# Designing a minibinder against an SDR family oxidoreductase

An exposed β-strand poses a double chemical problem: its backbone needs hydrogen-bond partners, while the side chains around it need a complementary surface. Here the site was such a strand, flanked by helices bearing both nonpolar and charged residues, in an SDR family NAD(P)-dependent oxidoreductase from Bacillales.

Target sequence: MNLLITGANRGLGLELTAAALARGHRVVAGVRYPEAGHDRLTALAAEYAGQLEVLHLDVTDEASVSRLAEQLGAAGRTLGAIVNNAAVLLARNTQIEELDFADMERTMEVNLYGPMRVVKHFLPLLTEPGAVIANISSEAGSITHAYPGDYPYAISKTALNMFTQQLHVYLRERD

Starting binder: MIEVKRTRSPNGNGVLRFRFETDSEKGIKALTVSVVFLPEEVLPEVADELDDLFLEMFEKANKQ

Structure prediction before any mutation:
């Protein structure tokens, strides 16, 4: 299967990239700074020659998202999966009285609008049989298990869960 | 050795939710992935592959 993975240079995104390559999948690793020293991604690209591409993708920059989607489309490329993994965790353990709305704005740009931009531009490439959109979420986004604190992160993941549900309803109707 | 519990459930309106959790004190204690299948039907073989991929992702991210 051909996967697009956002935030693939570290953490969960990097481990998913490695796991997918080891299982014979192809990965477009979307990273904000592809020219930065991503030693682990460089080693994976060498080990899995022809299976991994490390390309510029900044989920907060719609022109960046649109450009990569156009480049892949012009090359006749298709996807079997979009994995929205890029995320930030800001204002950890901060209660509402101390919330800096700059942290809120930044979190929404990455954790919600990022996946929305990616789906908006890459959905036309998602034409392989059994194609999926996978949104990396959190229990923090659970309404029934809400806890005090982490307002930007928790709210962004709740909103992402709603976006995921709305995508399902739309795609079912369009199919 | 880290024990990982994994759960796969419908999440309302036909979204499939994968959940992974561990009682390890280091790293990520839980991961949730919400998945939309572009055919309106969940394909079991794709769901099984994703489960295994996300499990490996979670396990390796928690490696010491």
């Amino acid at each position: 299967m051909n996967l697009l993975i956002t935030g693939a240079n570290r953490g969960l995104g990097l481990e998913l990239t490695a796991a997918a390559l080891a299982r014979g999948h192809r990965v477009v690793a979307g990273v904000r700074y592809p020219e930065a020293g991503h030693d682990r991604l460089t080693a994976l690209a060498a080990e899995y020659a022809g299976q991994l591409e490390v390309l510029h993708l900044d989920v907060t920059d719609e022109a960046s998202v649109s450009r990569l989607a156009e480049q892949l489309g012009a090359a006749g490329r298709t996807l079997g999966a979009i994995v929205n993994n890029a995320a930030v965790l800001l204002a950890r353990n901060t209660q509402i009285e101390e919330l800096d709305f700059a942290d809120m704005e930044r979190t929404m740009e990455v954790n919600l609008y990022g996946p929305m931009r990616v789906v908006k531009h890459f959905l036309p490439l998602l034409t392989e049989p059994g194609a999926v959109i996978a949104n990396i979420s959190s229990e923090a986004g659970s309404i029934t298990h809400a806890y005090p604190g982490d307002y930007p992160y928790a709210i962004s993941k709740t909103a992402l869960n709603m976006f995921t549900q709305q995508l399902h309803v739309y795609l079912r109707e369009r199919d | 050795m880290i024990e990982v519990k994994r759960t796969r459930s419908p999440n309302g309106n036909g979204v499939l939710r994968f959940r992974f959790e561990t009682d390890s004190e280091k790293g990520i204690k839980a991961l949730t992935v919400s998945v939309v299948f572009l055919p309106e039907e969940v394909l079991p073989e794709v769901a099984d592959e994703l489960d295994d991929l996300f499990l490996e992702m979670f396990e390796k991210a928690n490696k010491q």

The 64-residue binder paired its third strand with target residues A131 to S137 and laid its helix across target residues L12 to H25. Each step made one or two replacements in the parent, the best design up to that point. All structures, and all judgments of whether binding rose, fell or held, were computed rather than measured.

## Step 1: L38→Y/D52→E

Variant L38→Y/D52→E was predicted to behave like its parent, which was retained. In the binder's loop, tyrosine kept the backbone hydrogen bond to target A131 and added hydrogen bonds to target R174 and D175, but gave up leucine's packing against target V132 and I133. In the helix, E52 lost aspartate's salt bridge to target R23. Gains and losses may have cancelled.

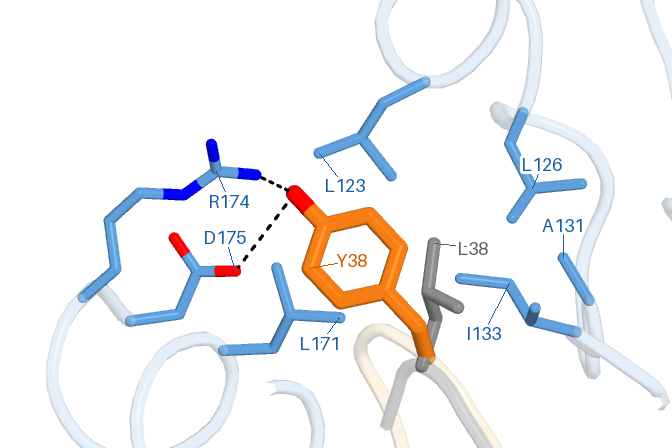
L38→Y near target L123, L126, L171, R174 and D175, with the old side chain gray, the new one orange and target residues blue. Dashes in these pictures mark polar contacts in a single prediction; the discussion ignores those that don't recur across predictions.

## Step 2: T32→I/K60→R

The binder bearing T32→I/K60→R was predicted to stick better and became the parent. Isoleucine, a β-branched residue suited to strands, preserved the backbone bond to target S137 and extended its packing to target E139. In the binder's helix, lysine had touched only target E15, whereas arginine also reached target A18 and A19. Either enlarged contact could explain the gain.

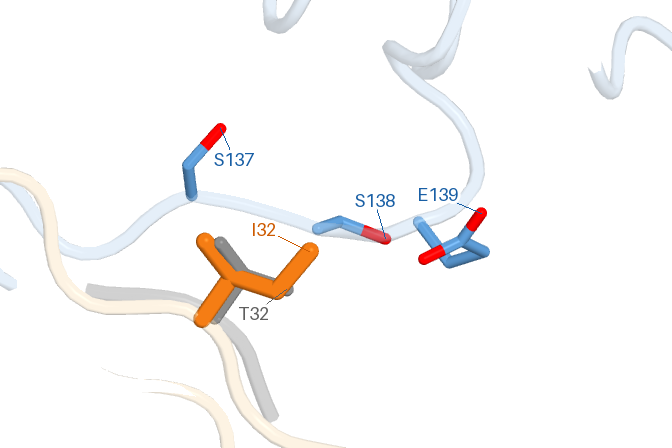
T32→I beside target S137, S138 and E139.

## Step 3: Q64→G

The Q64→G variant probably bound as strongly as the parent, according to the model, and was not adopted. The binder's terminal glutamine had only grazed target E15, so removing its side chain apparently cost little.

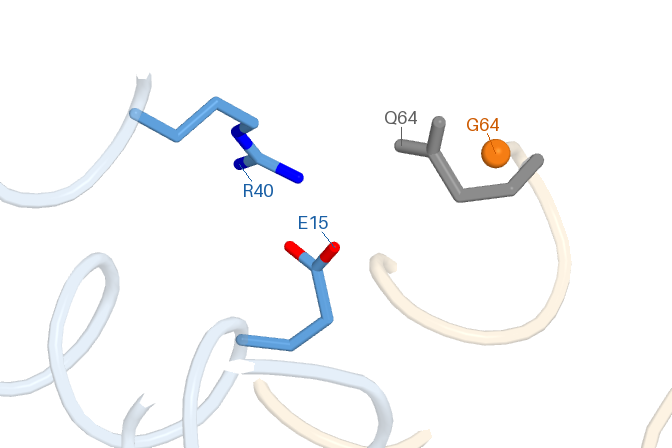
Q64→G with target E15 and R40.

## Step 4: L50→K/F54→L

Variant L50→K/F54→L was predicted to be a severely compromised binder, with no reliable placement on the target. In the parent's helix, L50 had rested on target V132 and F54 on target L16. A charge in this nonpolar layer, the loss of an aromatic ring, or both could have been responsible.

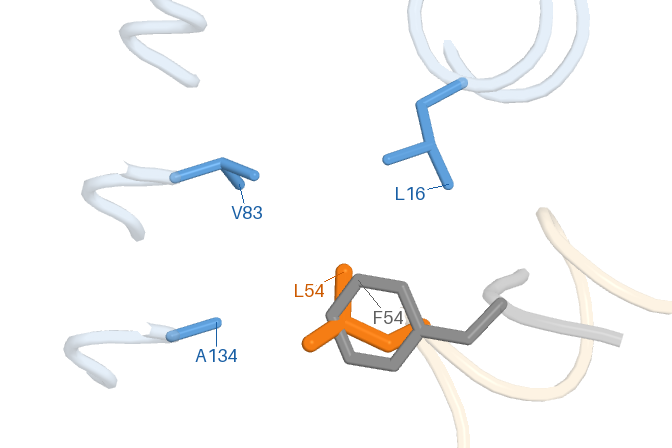
F54→L with target L16, V83 and A134.

## Step 5: R60→K/A61→E

The binder bearing R60→K/A61→E was expected to stick far worse than the parent, and its pose shifted. Returning to lysine forfeited the contacts with target A18 and A19. Glutamate, unlike the small alanine, packed against target G11 and L12, but brought a negative charge close to target E15. Repulsion plausibly compounded the lost packing.

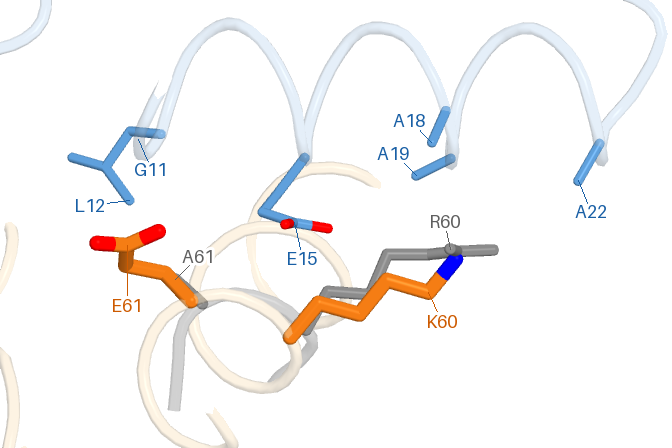
R60→K/A61→E near target G11, L12, E15, A18 and A19.

## Step 6: N13→S/V36→W

The N13→S/V36→W variant was computed to bind much less strongly. Serine lost the binder loop's backbone bond to target Q165. Tryptophan maintained strand pairing with target I133 but traded contact with target T164 for packing on I133 and L171. Nearby, binder L38 lost target L126 and V132, suggesting that the bulky ring crowded it.

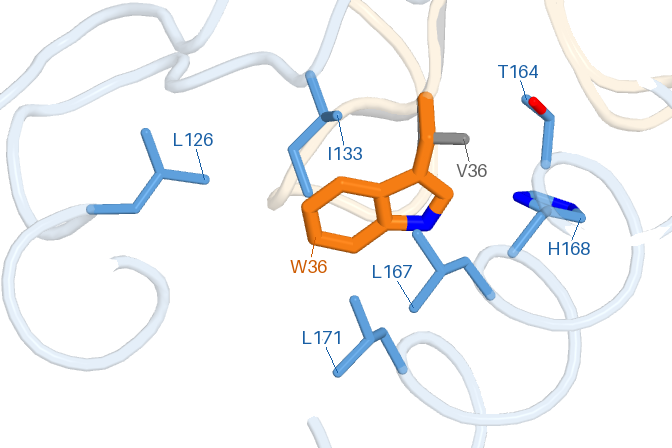
V36→W among target I133, T164, H168 and L171.

## Step 7: G14→I/E59→K

Variant G14→I/E59→K behaved in the model as a greatly weakened binder. Glycine's backbone bond to target H168 disappeared, isoleucine made no lasting contact in its place, and binder V15 also lost H168. Binder position 59 made no stable contact in either form. A β-branched residue may have suited the loop poorly, though the charge reversal could also have mattered.

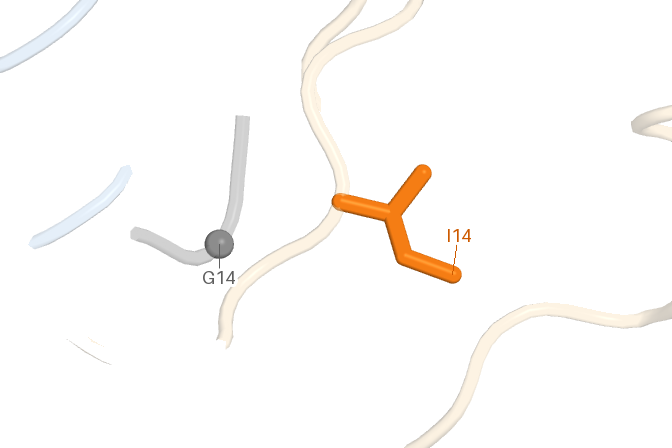
G14→I with the old binder overlaid on the new pose, where no target residue is close enough to be drawn.

## Step 8: I28→F/M57→Y

The binder bearing I28→F/M57→Y was predicted to stick far worse, and no trustworthy complex emerged. Binder I28 and M57 had both packed against target L12, with methionine also covering target E15 and L16. Two rigid rings may have been too large for this shared space.

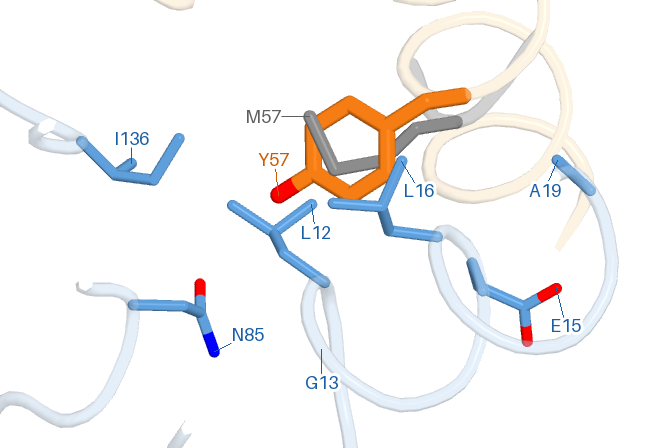
M57→Y near target L12, E15, L16 and I136.

## Step 9: V15→M

The V15→M variant was predicted to bind more strongly and became the parent. From the binder's second strand, methionine touched the same target residues as valine: T164, Q165 and H168. Its flexible chain may have fitted this helical surface more closely, but the contacts alone did not explain the gain.

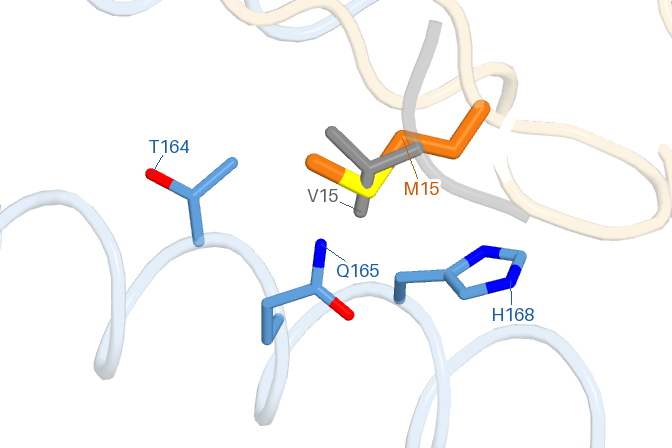
V15→M against target T164, Q165 and H168.

## Step 10: F37→L

Variant F37→L was predicted to be a badly compromised binder. Leucine still touched target V132 from the binder's third strand, but neighboring binder L38 no longer did. This modest change hardly accounted for so large a loss; the ring may have supported the surrounding packing or the binder's own fold.

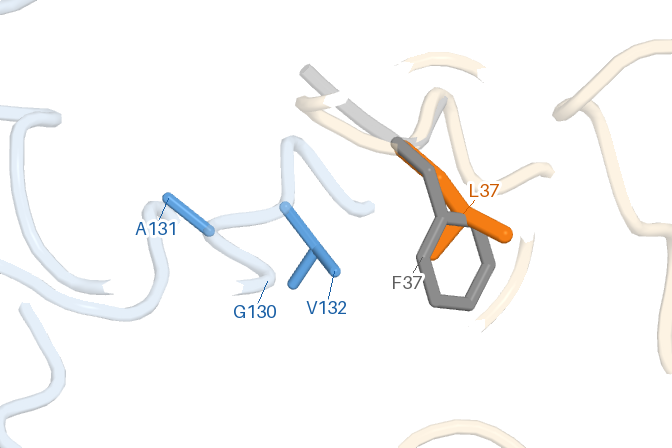
F37→L beside target G130, A131 and V132.

## Step 11: V36→I

The binder bearing V36→I was expected to stick about as well as the parent, which stayed in place. Isoleucine kept the backbone bond to target I133 and added target T164 and L167 to valine's contact with H168. Binder L38, however, lost target V132 and I133, so the extra carbon seemed only to redistribute packing.

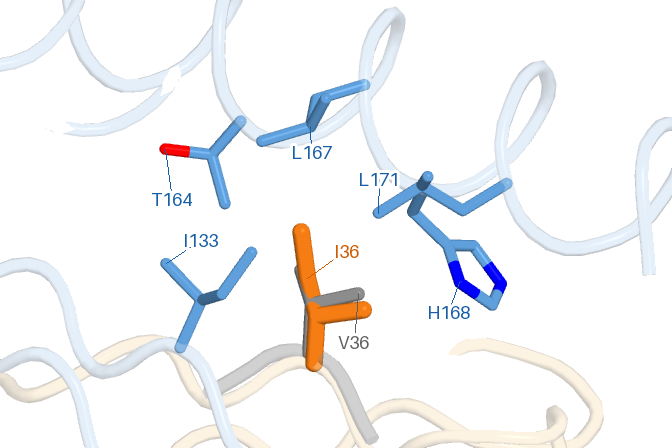
V36→I among target I133, T164, L167 and H168.

## Step 12: N13→D

The N13→D variant was computed to bind as strongly as the parent and was not carried forward. Aspartate preserved the binder loop's backbone bond to target H168 and added a salt bridge to target R172. Exposed ion pairs often yield little because both charges must shed water, which may have applied here.

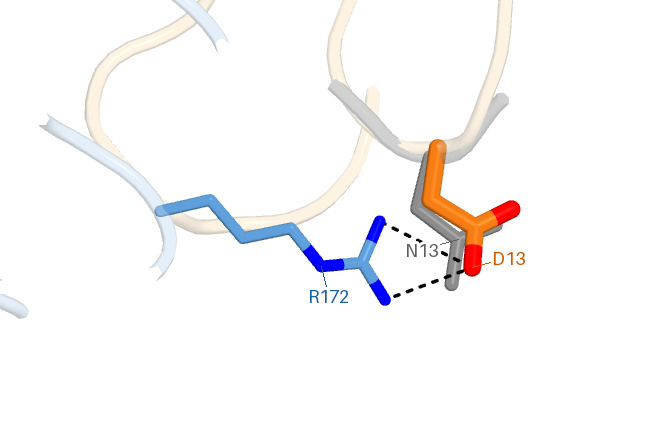
N13→D beside target R172.

## Step 13: M15→L/M57→W

Variant M15→L/M57→W behaved as a much poorer binder in the calculation. Leucine retained target H168 but lost T164 and Q165. Tryptophan kept the contacts of binder M57, reached target I136 and hydrogen-bonded to the backbone of target L12. Either the losses at binder position 15 outweighed these additions, or the large ring carried its own cost.

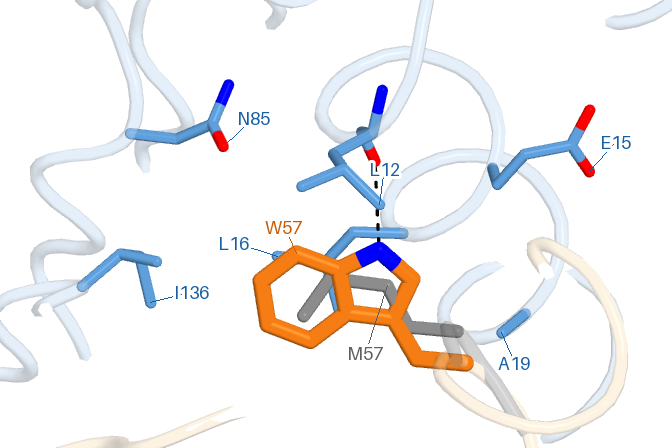
M57→W near target L12, E15, L16 and I136.

## Step 14: E49→A

The binder bearing E49→A was predicted to stick far worse. Glutamate had formed a salt bridge with target R23 and a hydrogen bond with target H25; alanine merely brushed target A19. The pose shifted, and binder L38, E40 and L43 lost contacts. A new bridge from binder E56 to target R23 did not compensate, suggesting that E49 held the helix in position.

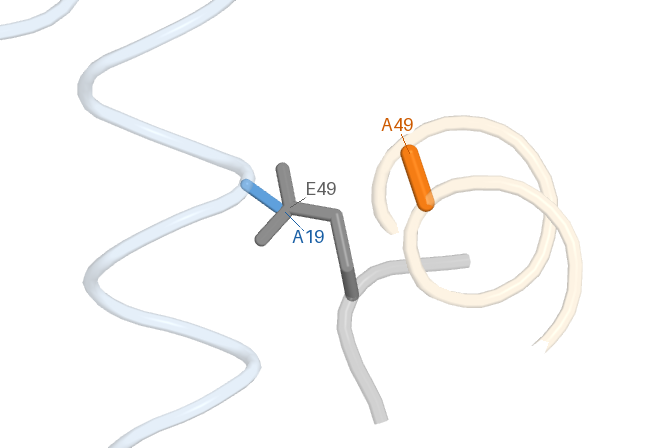
E49→A near target A19, with the old binder overlaid on the new pose.

## Step 15: N11→L/M15→V

The N11→L/M15→V variant was predicted to bind about as strongly, leaving the parent unchanged. Leucine in the binder's first strand lost asparagine's hydrogen bond to target Q165, while valine retained methionine's three target partners. Since valine alone had been inferior in step 9, L11 may have offset it, although its slight contact with Q165 did not show how.

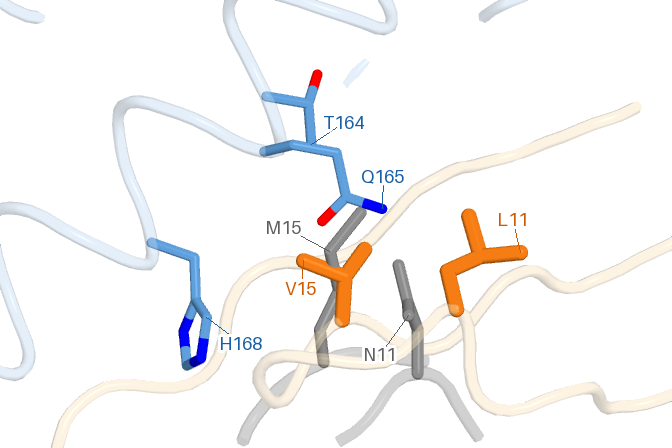
N11→L/M15→V near target T164, Q165 and H168.

## Step 16: M15→Q/V35→F

Variant M15→Q/V35→F was modelled as a severely weakened binder. Glutamine, like leucine earlier, kept only target H168. In the binder's third strand, phenylalanine touched target V132 and A134 just as valine had, while binder L38 lost V132. Reduced coverage of the target helix and crowding at the strand were both plausible causes.

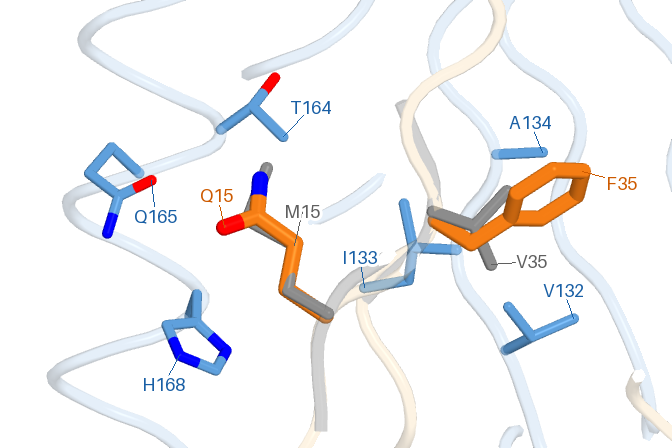
M15→Q/V35→F with target V132, A134, T164, Q165 and H168.

## Step 17: N11→I/G14→R

The binder bearing N11→I/G14→R was predicted to stick better and became the parent. Glycine had scarcely touched target H168 in this parent. Arginine lay along target H168, L171 and R172, hydrogen-bonded to the L171 backbone and formed a salt bridge with target D175. Its long chain and charged tip offered a likely explanation, since I11 lost the bond to target Q165 and binder N13 lost its bond to H168. Neither replacement was tested alone, however.

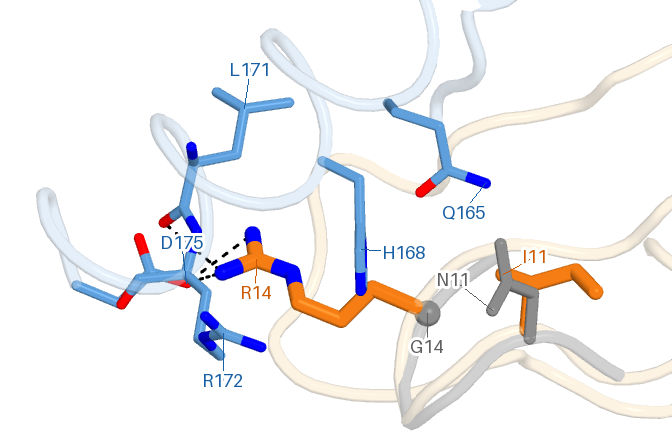
N11→I/G14→R with target Q165, H168, L171, R172 and D175.

## What the target wants from a binder

The best design carried N11→I/G14→R/V15→M/T32→I/K60→R. It had a confidently modelled interface and was predicted to bind far better than the starting design.

Final binder: MIEVKRTRSPIGNRMLRFRFETDSEKGIKALIVSVVFLPEEVLPEVADELDDLFLEMFERANKQ

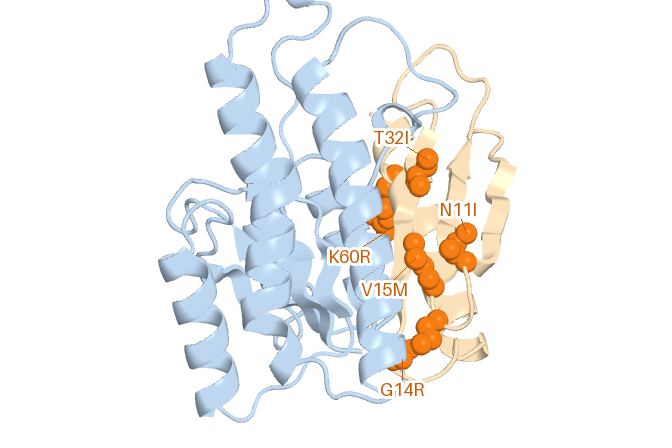
The final complex, with the target pale blue, the binder pale orange and side chains that differ from the start shown as orange spheres.

The predictions favored a central strand in which binder positions 32, 34, 36 and 38 paired with the backbone of target S137, N135, I133 and A131. Preferred binder side chains there were nonpolar: isoleucine at 32, valine at 35, valine or isoleucine at 36, phenylalanine at 37 and leucine at 38, where tyrosine was also tolerated.

On one flank, the favored binder covered target L12, L16 and V132 with I28, L50, L53, F54 and M57. It met target R23 and H25 with glutamate at 49, and target E15 to A19 with arginine at 60. On the other flank, the models favored methionine at binder position 15 against target T164, Q165 and H168, and arginine at 14 reaching target D175.

The predictions argued most directly against shrinking binder F37 or removing the E49 carboxylate. Evidence from paired replacements also discouraged aromatic rings at binder positions 28, 35, 36 and 57, lysine at 50 with leucine at 54, isoleucine at 14, leucine or glutamine at 15, and a negative charge beside target E15.